# Fitting an antibody to the charged helices of an HPt domain

How does an antibody grip a surface crowded with charge? On this HPt domain-containing protein from Bacteriovoracales, lysines, aspartates and glutamates surround a few nonpolar side chains. Water already suits the charged groups, so a binder that covers them must offer something in return.

Target sequence: MESFTVEIDIDLEDIVPGFLENRRNDIVDLESFYEKREYLELERIGHKVSGSSGGYGFHQLGKIAKAIELVAQEKKDDELSKLIDDFKSYVENVQVSFVKVG

Starting antibody Fv: VH: EVQLVQSGAEVKKPGSSVKVSCKASGYTFRSYRISWVRQAPGQGLEWMGEILPLIDLTYYAQKFQGRVTITADESTSTAYMELSSLRSEDTAVYYCARSNYSDGYALAYWGQGTLVTVSS VL: NFMLTQPHSVSESPGKTVTISCTRSSGSYSSNKFQWYQQRPGSAPTTVIYRNDKRFSGVPDRFSGSIDSSSNSASLTISGLKTEDEADYYCQSYDGGFSPLVFGGGTKLTVL

The two are predicted to dock like this:
Amino acid sequence: MESFTVEIDIDLEDIVPGFLENRRNDIVDLESFYEKREYLELERIGHKVSGSSGGYGFHQLGKIAKAIELVAQEKKDDELSKLIDDFKSYVENVQVSFVKVG
Amino acid sequence: EVQLVQSGAEVKKPGSSVKVSCKASGYTFRSYRISWVRQAPGQGLEWMGEILPLIDLTYYAQKFQGRVTITADESTSTAYMELSSLRSEDTAVYYCARSNYSDGYALAYWGQGTLVTVSS
Amino acid sequence: NFMLTQPHSVSESPGKTVTISCTRSSGSYSSNKFQWYQQRPGSAPTTVIYRNDKRFSGVPDRFSGSIDSSSNSASLTISGLKTEDEADYYCQSYDGGFSPLVFGGGTKLTVL
């Protein structure tokens, strides 16, 4: 899997590592809830991450999380599995470059 | 029956853009990914990117990042691929294809292809 | 990020058996990671094998797929070759069910 870079406002430097660590914990939960077919829990994580990722500058992660939320509501197991893999790959491979806005 | 029907051939000048359409029928459009694959004359298949129309989730091959835009319109069940800053090397047949993840993420259904010729 | 390497061309006589290899440069091995496509001149590709060894609907049983994790490779085998099998063949793989999808360079099969 290839790493990639997201440019994020340097004013967020102190809080981005904690945000990403929480997303690494979410991978464990997403995989566990998927194995148990706990769709409401998958939906909850998708909703949580989709609502927060944009504020940190992780816009693609927010889209992946929103897709998890909506696909969990429809119980489409194959696409849900794919989206959880997308979430995991994003979080595991993202590199952050802090930049000054303006 | 799943069908993907693409727009007709185009002749373009270097520096311009092309937008190819892919109209889908026979399935729930928003729920399946559409990939775009191109093939230059005498060359192999090259994946360009994909979209999940449900929420416009897109992925692009690194080679095309910044030049390709993939979109979808649920109301018309149509996916689009736009390639900008065209060069002669972009002369190719462009295919859309639907992924089927239950079949191991195979590109199981293909459009007929759209020839884009870039010449001065 | 990985590459798939195929022989440029292979040829064999009608009735014989041919094997087309596809070697992955790096990454994990998985039984669900290799697909094979056939492309005749002037036509869009069609799926032959998915998930390493499953034949797509309508594909004759003389087409088979296999993998060899020790050499990080997949193979398409066509027995009882017919002249209609003359085509380009592409392998394709992906990493854990997400993008990018990677195609091999293709193999031209000639049936002489």

Every structure and every shift in binding described here is computed rather than measured. HC and LC mark the antibody's heavy and light chains, each numbered sequentially, and residues without a chain label are the target's. Each step mutates the incumbent, the best design so far.

## HC CDR2 and the CDR3 loops

Problem: What happens with HC leucine 54 to serine plus HC threonine 58 to asparagine?

Solution: Predicted binding is weaker. In the incumbent, HC Leu54 rests against Leu70 and HC Thr58 makes a backbone hydrogen bond to Gln60. The variant cannot be placed reliably, and neither mutation can be blamed alone.

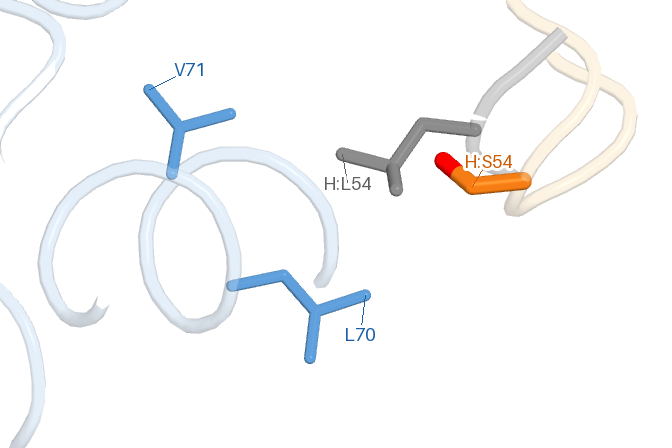
HC leucine 54 to serine near Leu70 and Val71, with the old side chain gray, the new one orange and target residues blue. Throughout, dashed lines are the polar contacts of just the one model drawn; only those that persist from model to model count as bonds in the text.

Problem: How does HC leucine 57 to glycine fare alongside HC tyrosine 59 to phenylalanine?

Solution: The modelled interaction gets weaker. Glycine removes a side chain that touched Lys63 and Ile64, while phenylalanine lacks the hydroxyl for hydrogen bonding to Asp86. Either loss could matter, but the new binding geometry is uncertain.

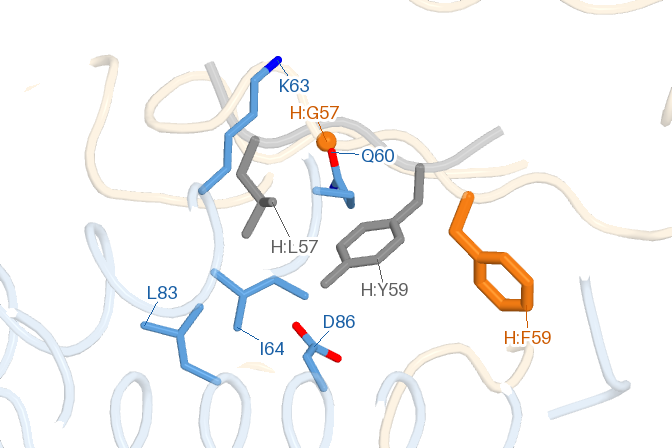
HC leucine 57 to glycine and HC tyrosine 59 to phenylalanine, near Lys63, Ile64 and Asp86.

Problem: What about HC tyrosine 105 to glutamate with LC glycine 97 to asparagine?

Solution: The pair weakens predicted binding, leaving the starting design in place. HC Tyr105 lay against Lys82, and LC Gly97 grazed Lys82, Asp85 and Asp86. Losing the ring's packing may hurt, though no dependable model of the complex shows this.

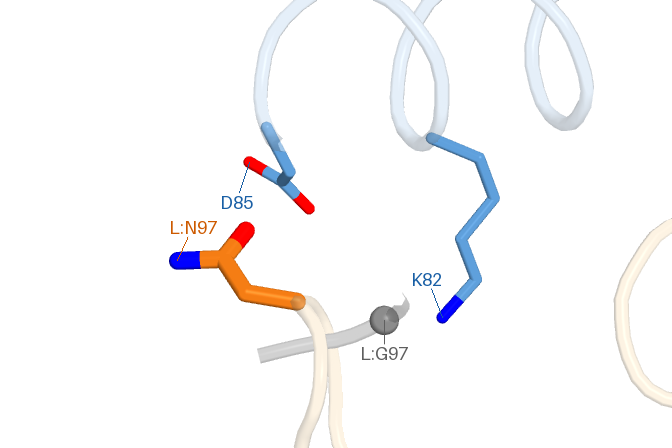
LC glycine 97 to asparagine beside Lys82 and Asp85.

Problem: What does HC isoleucine 55 to valine do?

Solution: Predicted binding is much stronger, and this becomes the incumbent. Valine, one carbon smaller, still meets Lys63, Lys66 and Ala67, while HC Ser31 stops packing against Lys76. The contacts do not explain the gain; perhaps the shorter branch sits more comfortably against the helix.

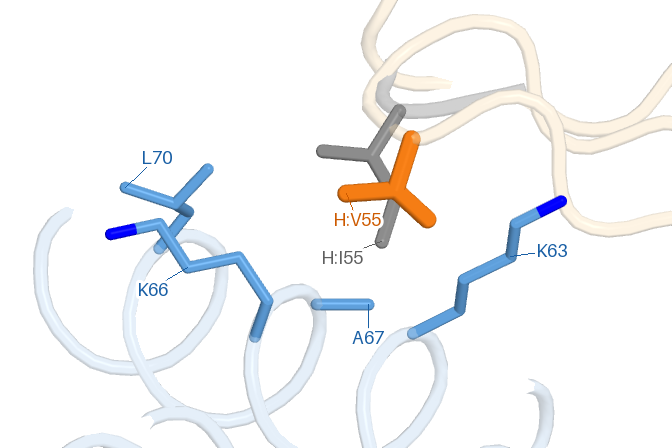
HC isoleucine 55 to valine among Lys63, Lys66, Ala67 and Leu70.

Problem: What comes of LC glycine 96 to leucine?

Solution: The modelled interaction is essentially unchanged, so glycine stays. It only brushed Met1, whereas leucine leans on Asp85. A nonpolar side chain probably gains little beside a carboxylate.

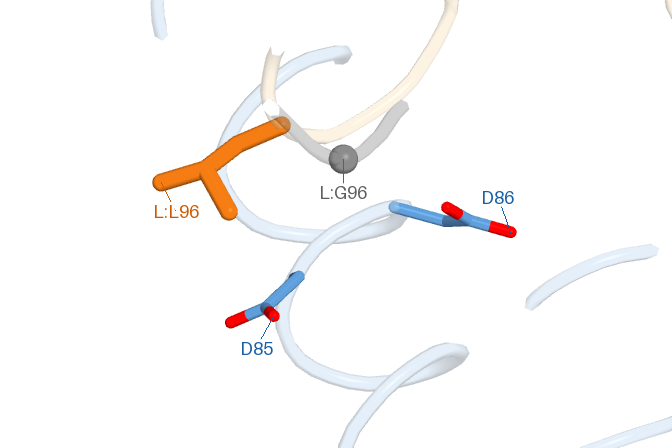
LC glycine 96 to leucine near Asp85 and Asp86.

Problem: How does HC leucine 54 to phenylalanine fare?

Solution: Predicted binding weakens, and leucine is retained. The ring keeps the Leu70 contact and reaches Val71, but LC Asn1 loses a hydrogen bond to Glu2. The added bulk may shift how the antibody sits.

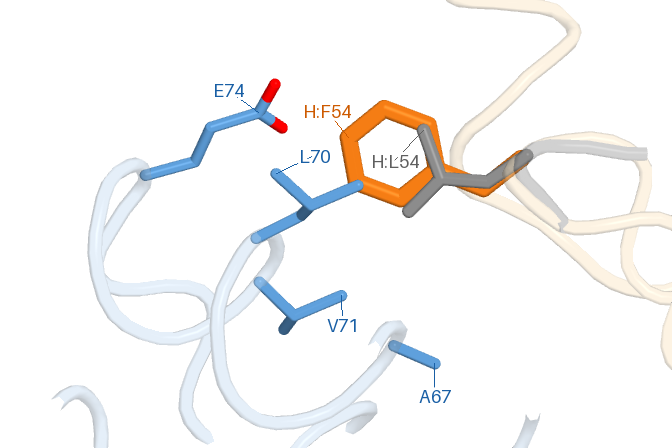
HC leucine 54 to phenylalanine beside Leu70 and Val71.

## The charged stretch from Lys76 to Asp86

Problem: What follows from HC glycine 104 to proline?

Solution: The modelled interaction gets stronger, and proline is carried forward. Glycine had no consistent contact, whereas proline nestles against Asp78, Glu79 and Lys82. Its ring supplies packing surface and may also stiffen the loop, lowering the cost of ordering it.

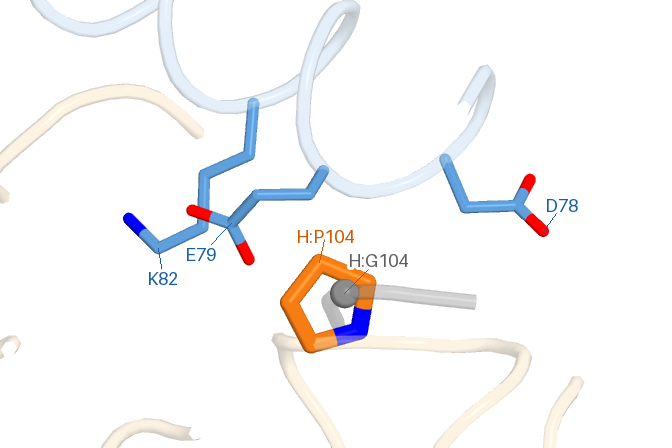
HC glycine 104 to proline near Asp78, Glu79 and Lys82.

Problem: What about LC glycine 96 to serine?

Solution: Predicted binding holds level, and the incumbent stands. Serine touches Asp85 where glycine had no lasting partner, but as with leucine, that contact seems to add little.

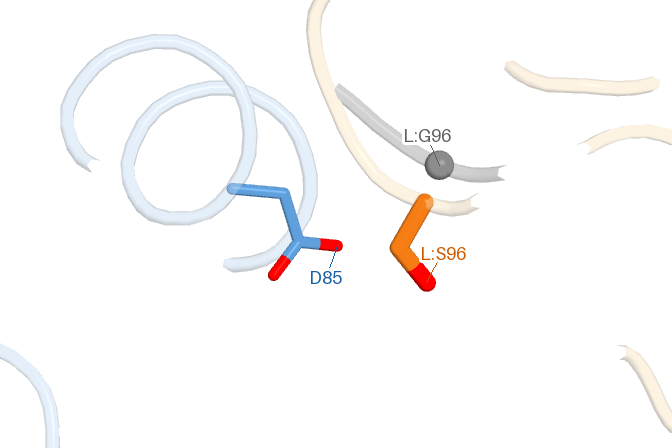
LC glycine 96 to serine beside Asp85.

Problem: What happens when HC tyrosine 32 to glutamate joins LC glycine 96 to arginine?

Solution: Together they strengthen predicted binding, and both enter the incumbent. Neither old residue engaged the target consistently. Now HC Glu32 forms a salt bridge with Lys76, and LC Arg96 lies against Asp85 and pairs with its charge. Both matches are chemically sensible, but this step cannot divide the credit.

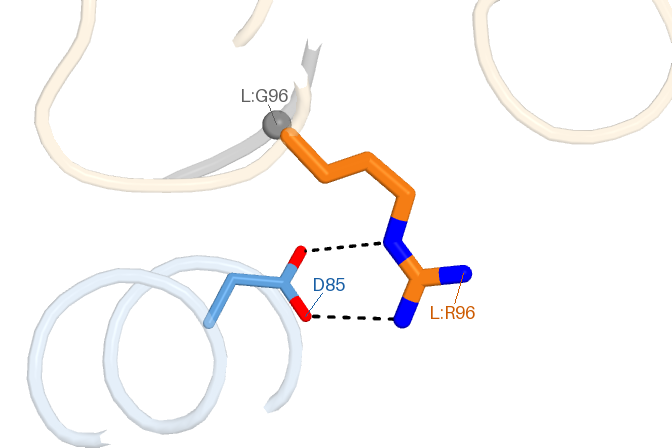
LC glycine 96 to arginine beside Asp85.

Problem: What does LC arginine 51 to glycine do?

Solution: The modelled interaction stays about the same, and arginine remains. Its salt bridge to Asp78 disappears with nothing in its place. That pairing may only just repay the cost of taking both charges out of water.

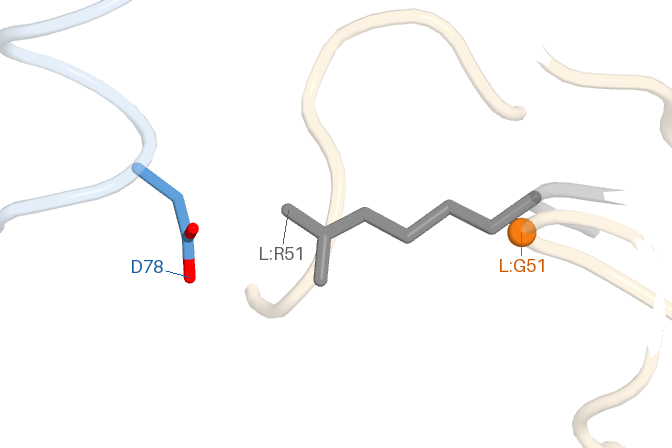
LC arginine 51 to glycine near Asp78.

Problem: How does HC arginine 33 to phenylalanine fare with HC aspartate 56 to serine?

Solution: Predicted binding is far weaker, and both are discarded. HC Arg33 bridged Glu79 and Asp86 while touching the like-charged Lys82, and HC Asp56 made a backbone hydrogen bond to Lys63. Losing the salt bridges is a plausible cause, but the mutations came together and the variant's placement is unresolved.

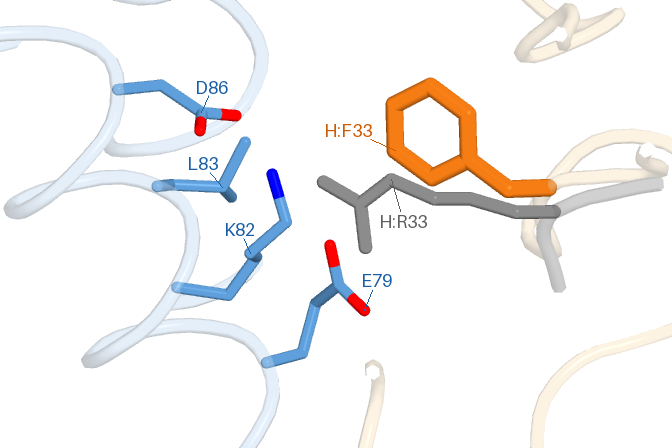
HC arginine 33 to phenylalanine, overlaid on the earlier design's pose, near Glu79, Lys82 and Asp86.

## Across the helical face, from Gln60 to Asp86

Problem: What comes of HC leucine 57 to tyrosine?

Solution: The modelled interaction weakens, so leucine stays. Tyrosine keeps the Ile64 contact, adds Gln60 and Leu83, and hydrogen bonds to Asp86. LC Arg96 also gains a hydrogen bond to Ser81, and LC Phe98 settles against Ser89. However, HC Arg33 loses its Asp86 salt bridge, and hydrogen bonds vanish from HC Ser31 to Lys76 and from HC Tyr105 to Asp85. The larger residue appears to disrupt more than it contributes.

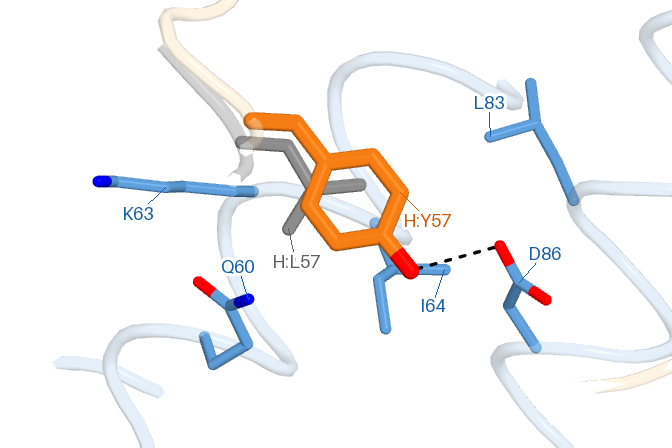
HC leucine 57 to tyrosine among Gln60, Ile64, Leu83 and Asp86.

Problem: What follows from LC arginine 96 to serine?

Solution: Predicted binding hardly moves, and arginine is kept. Serine gives up the Asp85 salt bridge and only skims Met1 and Asp85. Hydrogen bonds from HC Tyr105 to Asp85 and LC Phe98 to Ser89 also go. This suggests that HC Glu32 mattered more in the earlier pair, although it is never tested alone.

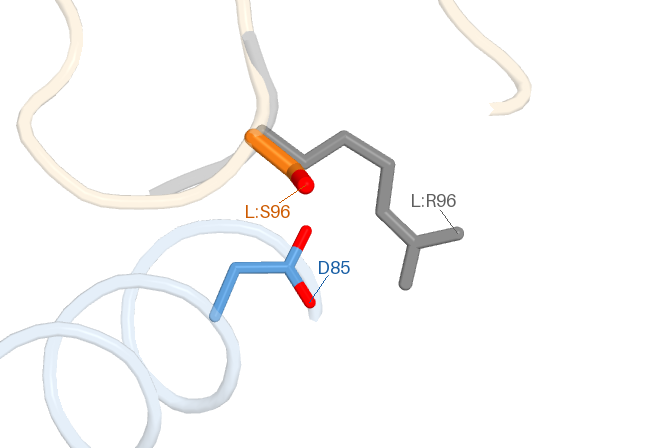
LC arginine 96 to serine beside Asp85.

Problem: What about HC leucine 54 to glutamate with HC aspartate 56 to leucine?

Solution: The result is weaker predicted binding, and neither is adopted. HC Glu54 still touches Leu70 but brings negative charge near Glu74, while HC Leu56 preserves the backbone bond to Lys63. The same hydrogen bonds to Asp85 and Ser89 are lost as in the previous step. Charge repulsion is a reasonable suspect, though not isolated here.

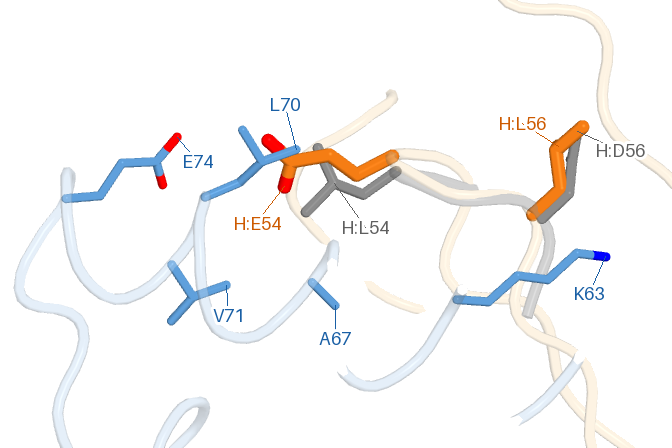
HC leucine 54 to glutamate and HC aspartate 56 to leucine, near Lys63, Leu70 and Glu74.

Problem: What does HC valine 55 to glycine do?

Solution: It weakens the modelled interaction, so valine stays. Packing against Lys63, Lys66 and Ala67 dwindles to glancing contact with Lys63 and Leu70. Elsewhere, HC Arg30 and HC Ser31 engage Glu74, and HC Ser31 trades its Lys76 hydrogen bond for packing. HC Tyr101 leaves Lys76, and LC Arg51 loses its Asp78 salt bridge. Without valine's support, the interface seems to resettle less favorably.

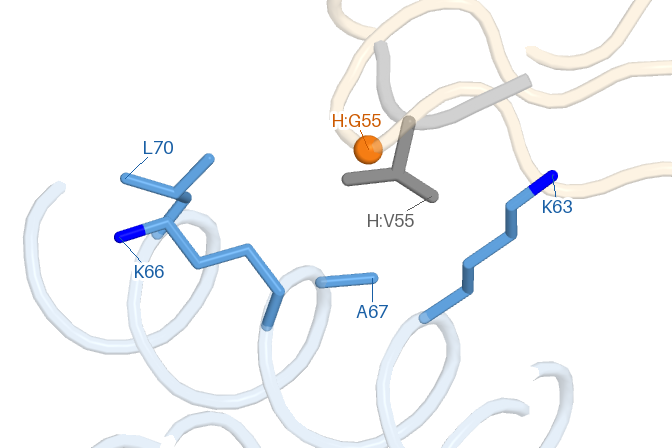
HC valine 55 to glycine near Lys63, Lys66, Ala67 and Leu70.

Problem: How does HC tyrosine 101 to glycine fare?

Solution: Predicted binding is much the same, and the incumbent holds. The ring rested on Lys76, while glycine scarcely reaches Asp78, so that packing looks dispensable.

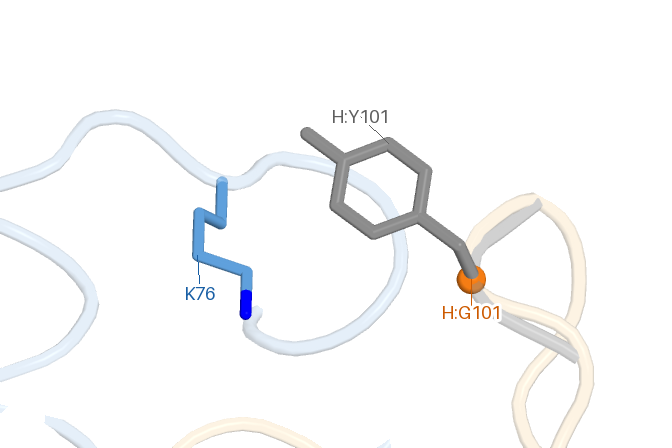
HC tyrosine 101 to glycine near Lys76.

Problem: What happens with HC valine 55 to isoleucine in this background?

Solution: The modelled interaction gets weaker, and valine is retained. Isoleucine contacts Lys66 and Ala67 but no longer Lys63. Since both glycine and isoleucine fall short, the position probably needs a closely matched size.

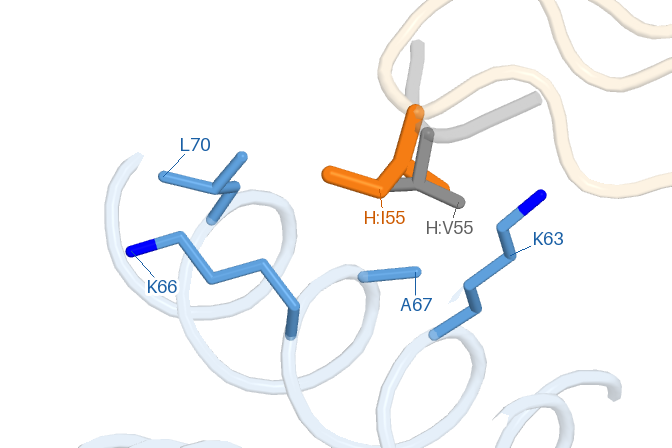
HC valine 55 to isoleucine among Lys63, Lys66, Ala67 and Leu70.

## The whole interface

The best design combines HC isoleucine 55 to valine, HC glycine 104 to proline, HC tyrosine 32 to glutamate and LC glycine 96 to arginine. Its predicted binding is far stronger than the starting design's, and its interface is modelled with confidence.

Final sequence: VH: EVQLVQSGAEVKKPGSSVKVSCKASGYTFRSERISWVRQAPGQGLEWMGEILPLVDLTYYAQKFQGRVTITADESTSTAYMELSSLRSEDTAVYYCARSNYSDPYALAYWGQGTLVTVSS VL: NFMLTQPHSVSESPGKTVTISCTRSSGSYSSNKFQWYQQRPGSAPTTVIYRNDKRFSGVPDRFSGSIDSSSNSASLTISGLKTEDEADYYCQSYDRGFSPLVFGGGTKLTVL

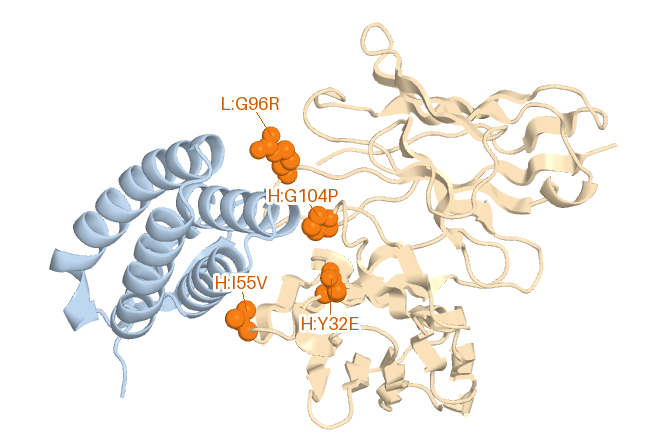
The final complex, with the target pale blue, the antibody pale orange and side chains that differ from the start as orange spheres.

Along the helix from Lys63 to Leu70, the predictions favor modest aliphatic side chains: valine at HC 55 and leucines at HC 54 and HC 57. Against Asp78, Glu79 and Lys82, they favor proline at HC 104.

They also support matched charges, with HC Arg33 facing Glu79 and Asp86 and HC Glu32 facing Lys76. That evidence comes from paired mutations, as does the case for keeping HC Tyr59 and HC Tyr105. LC 51, LC 96 and HC 101 tolerate the substitutions tried.

The predictions argue against aromatic rings at HC 54 or HC 57, against enlarging or removing the side chain of HC Val55 and, more tentatively, against placing an acid beside Glu74.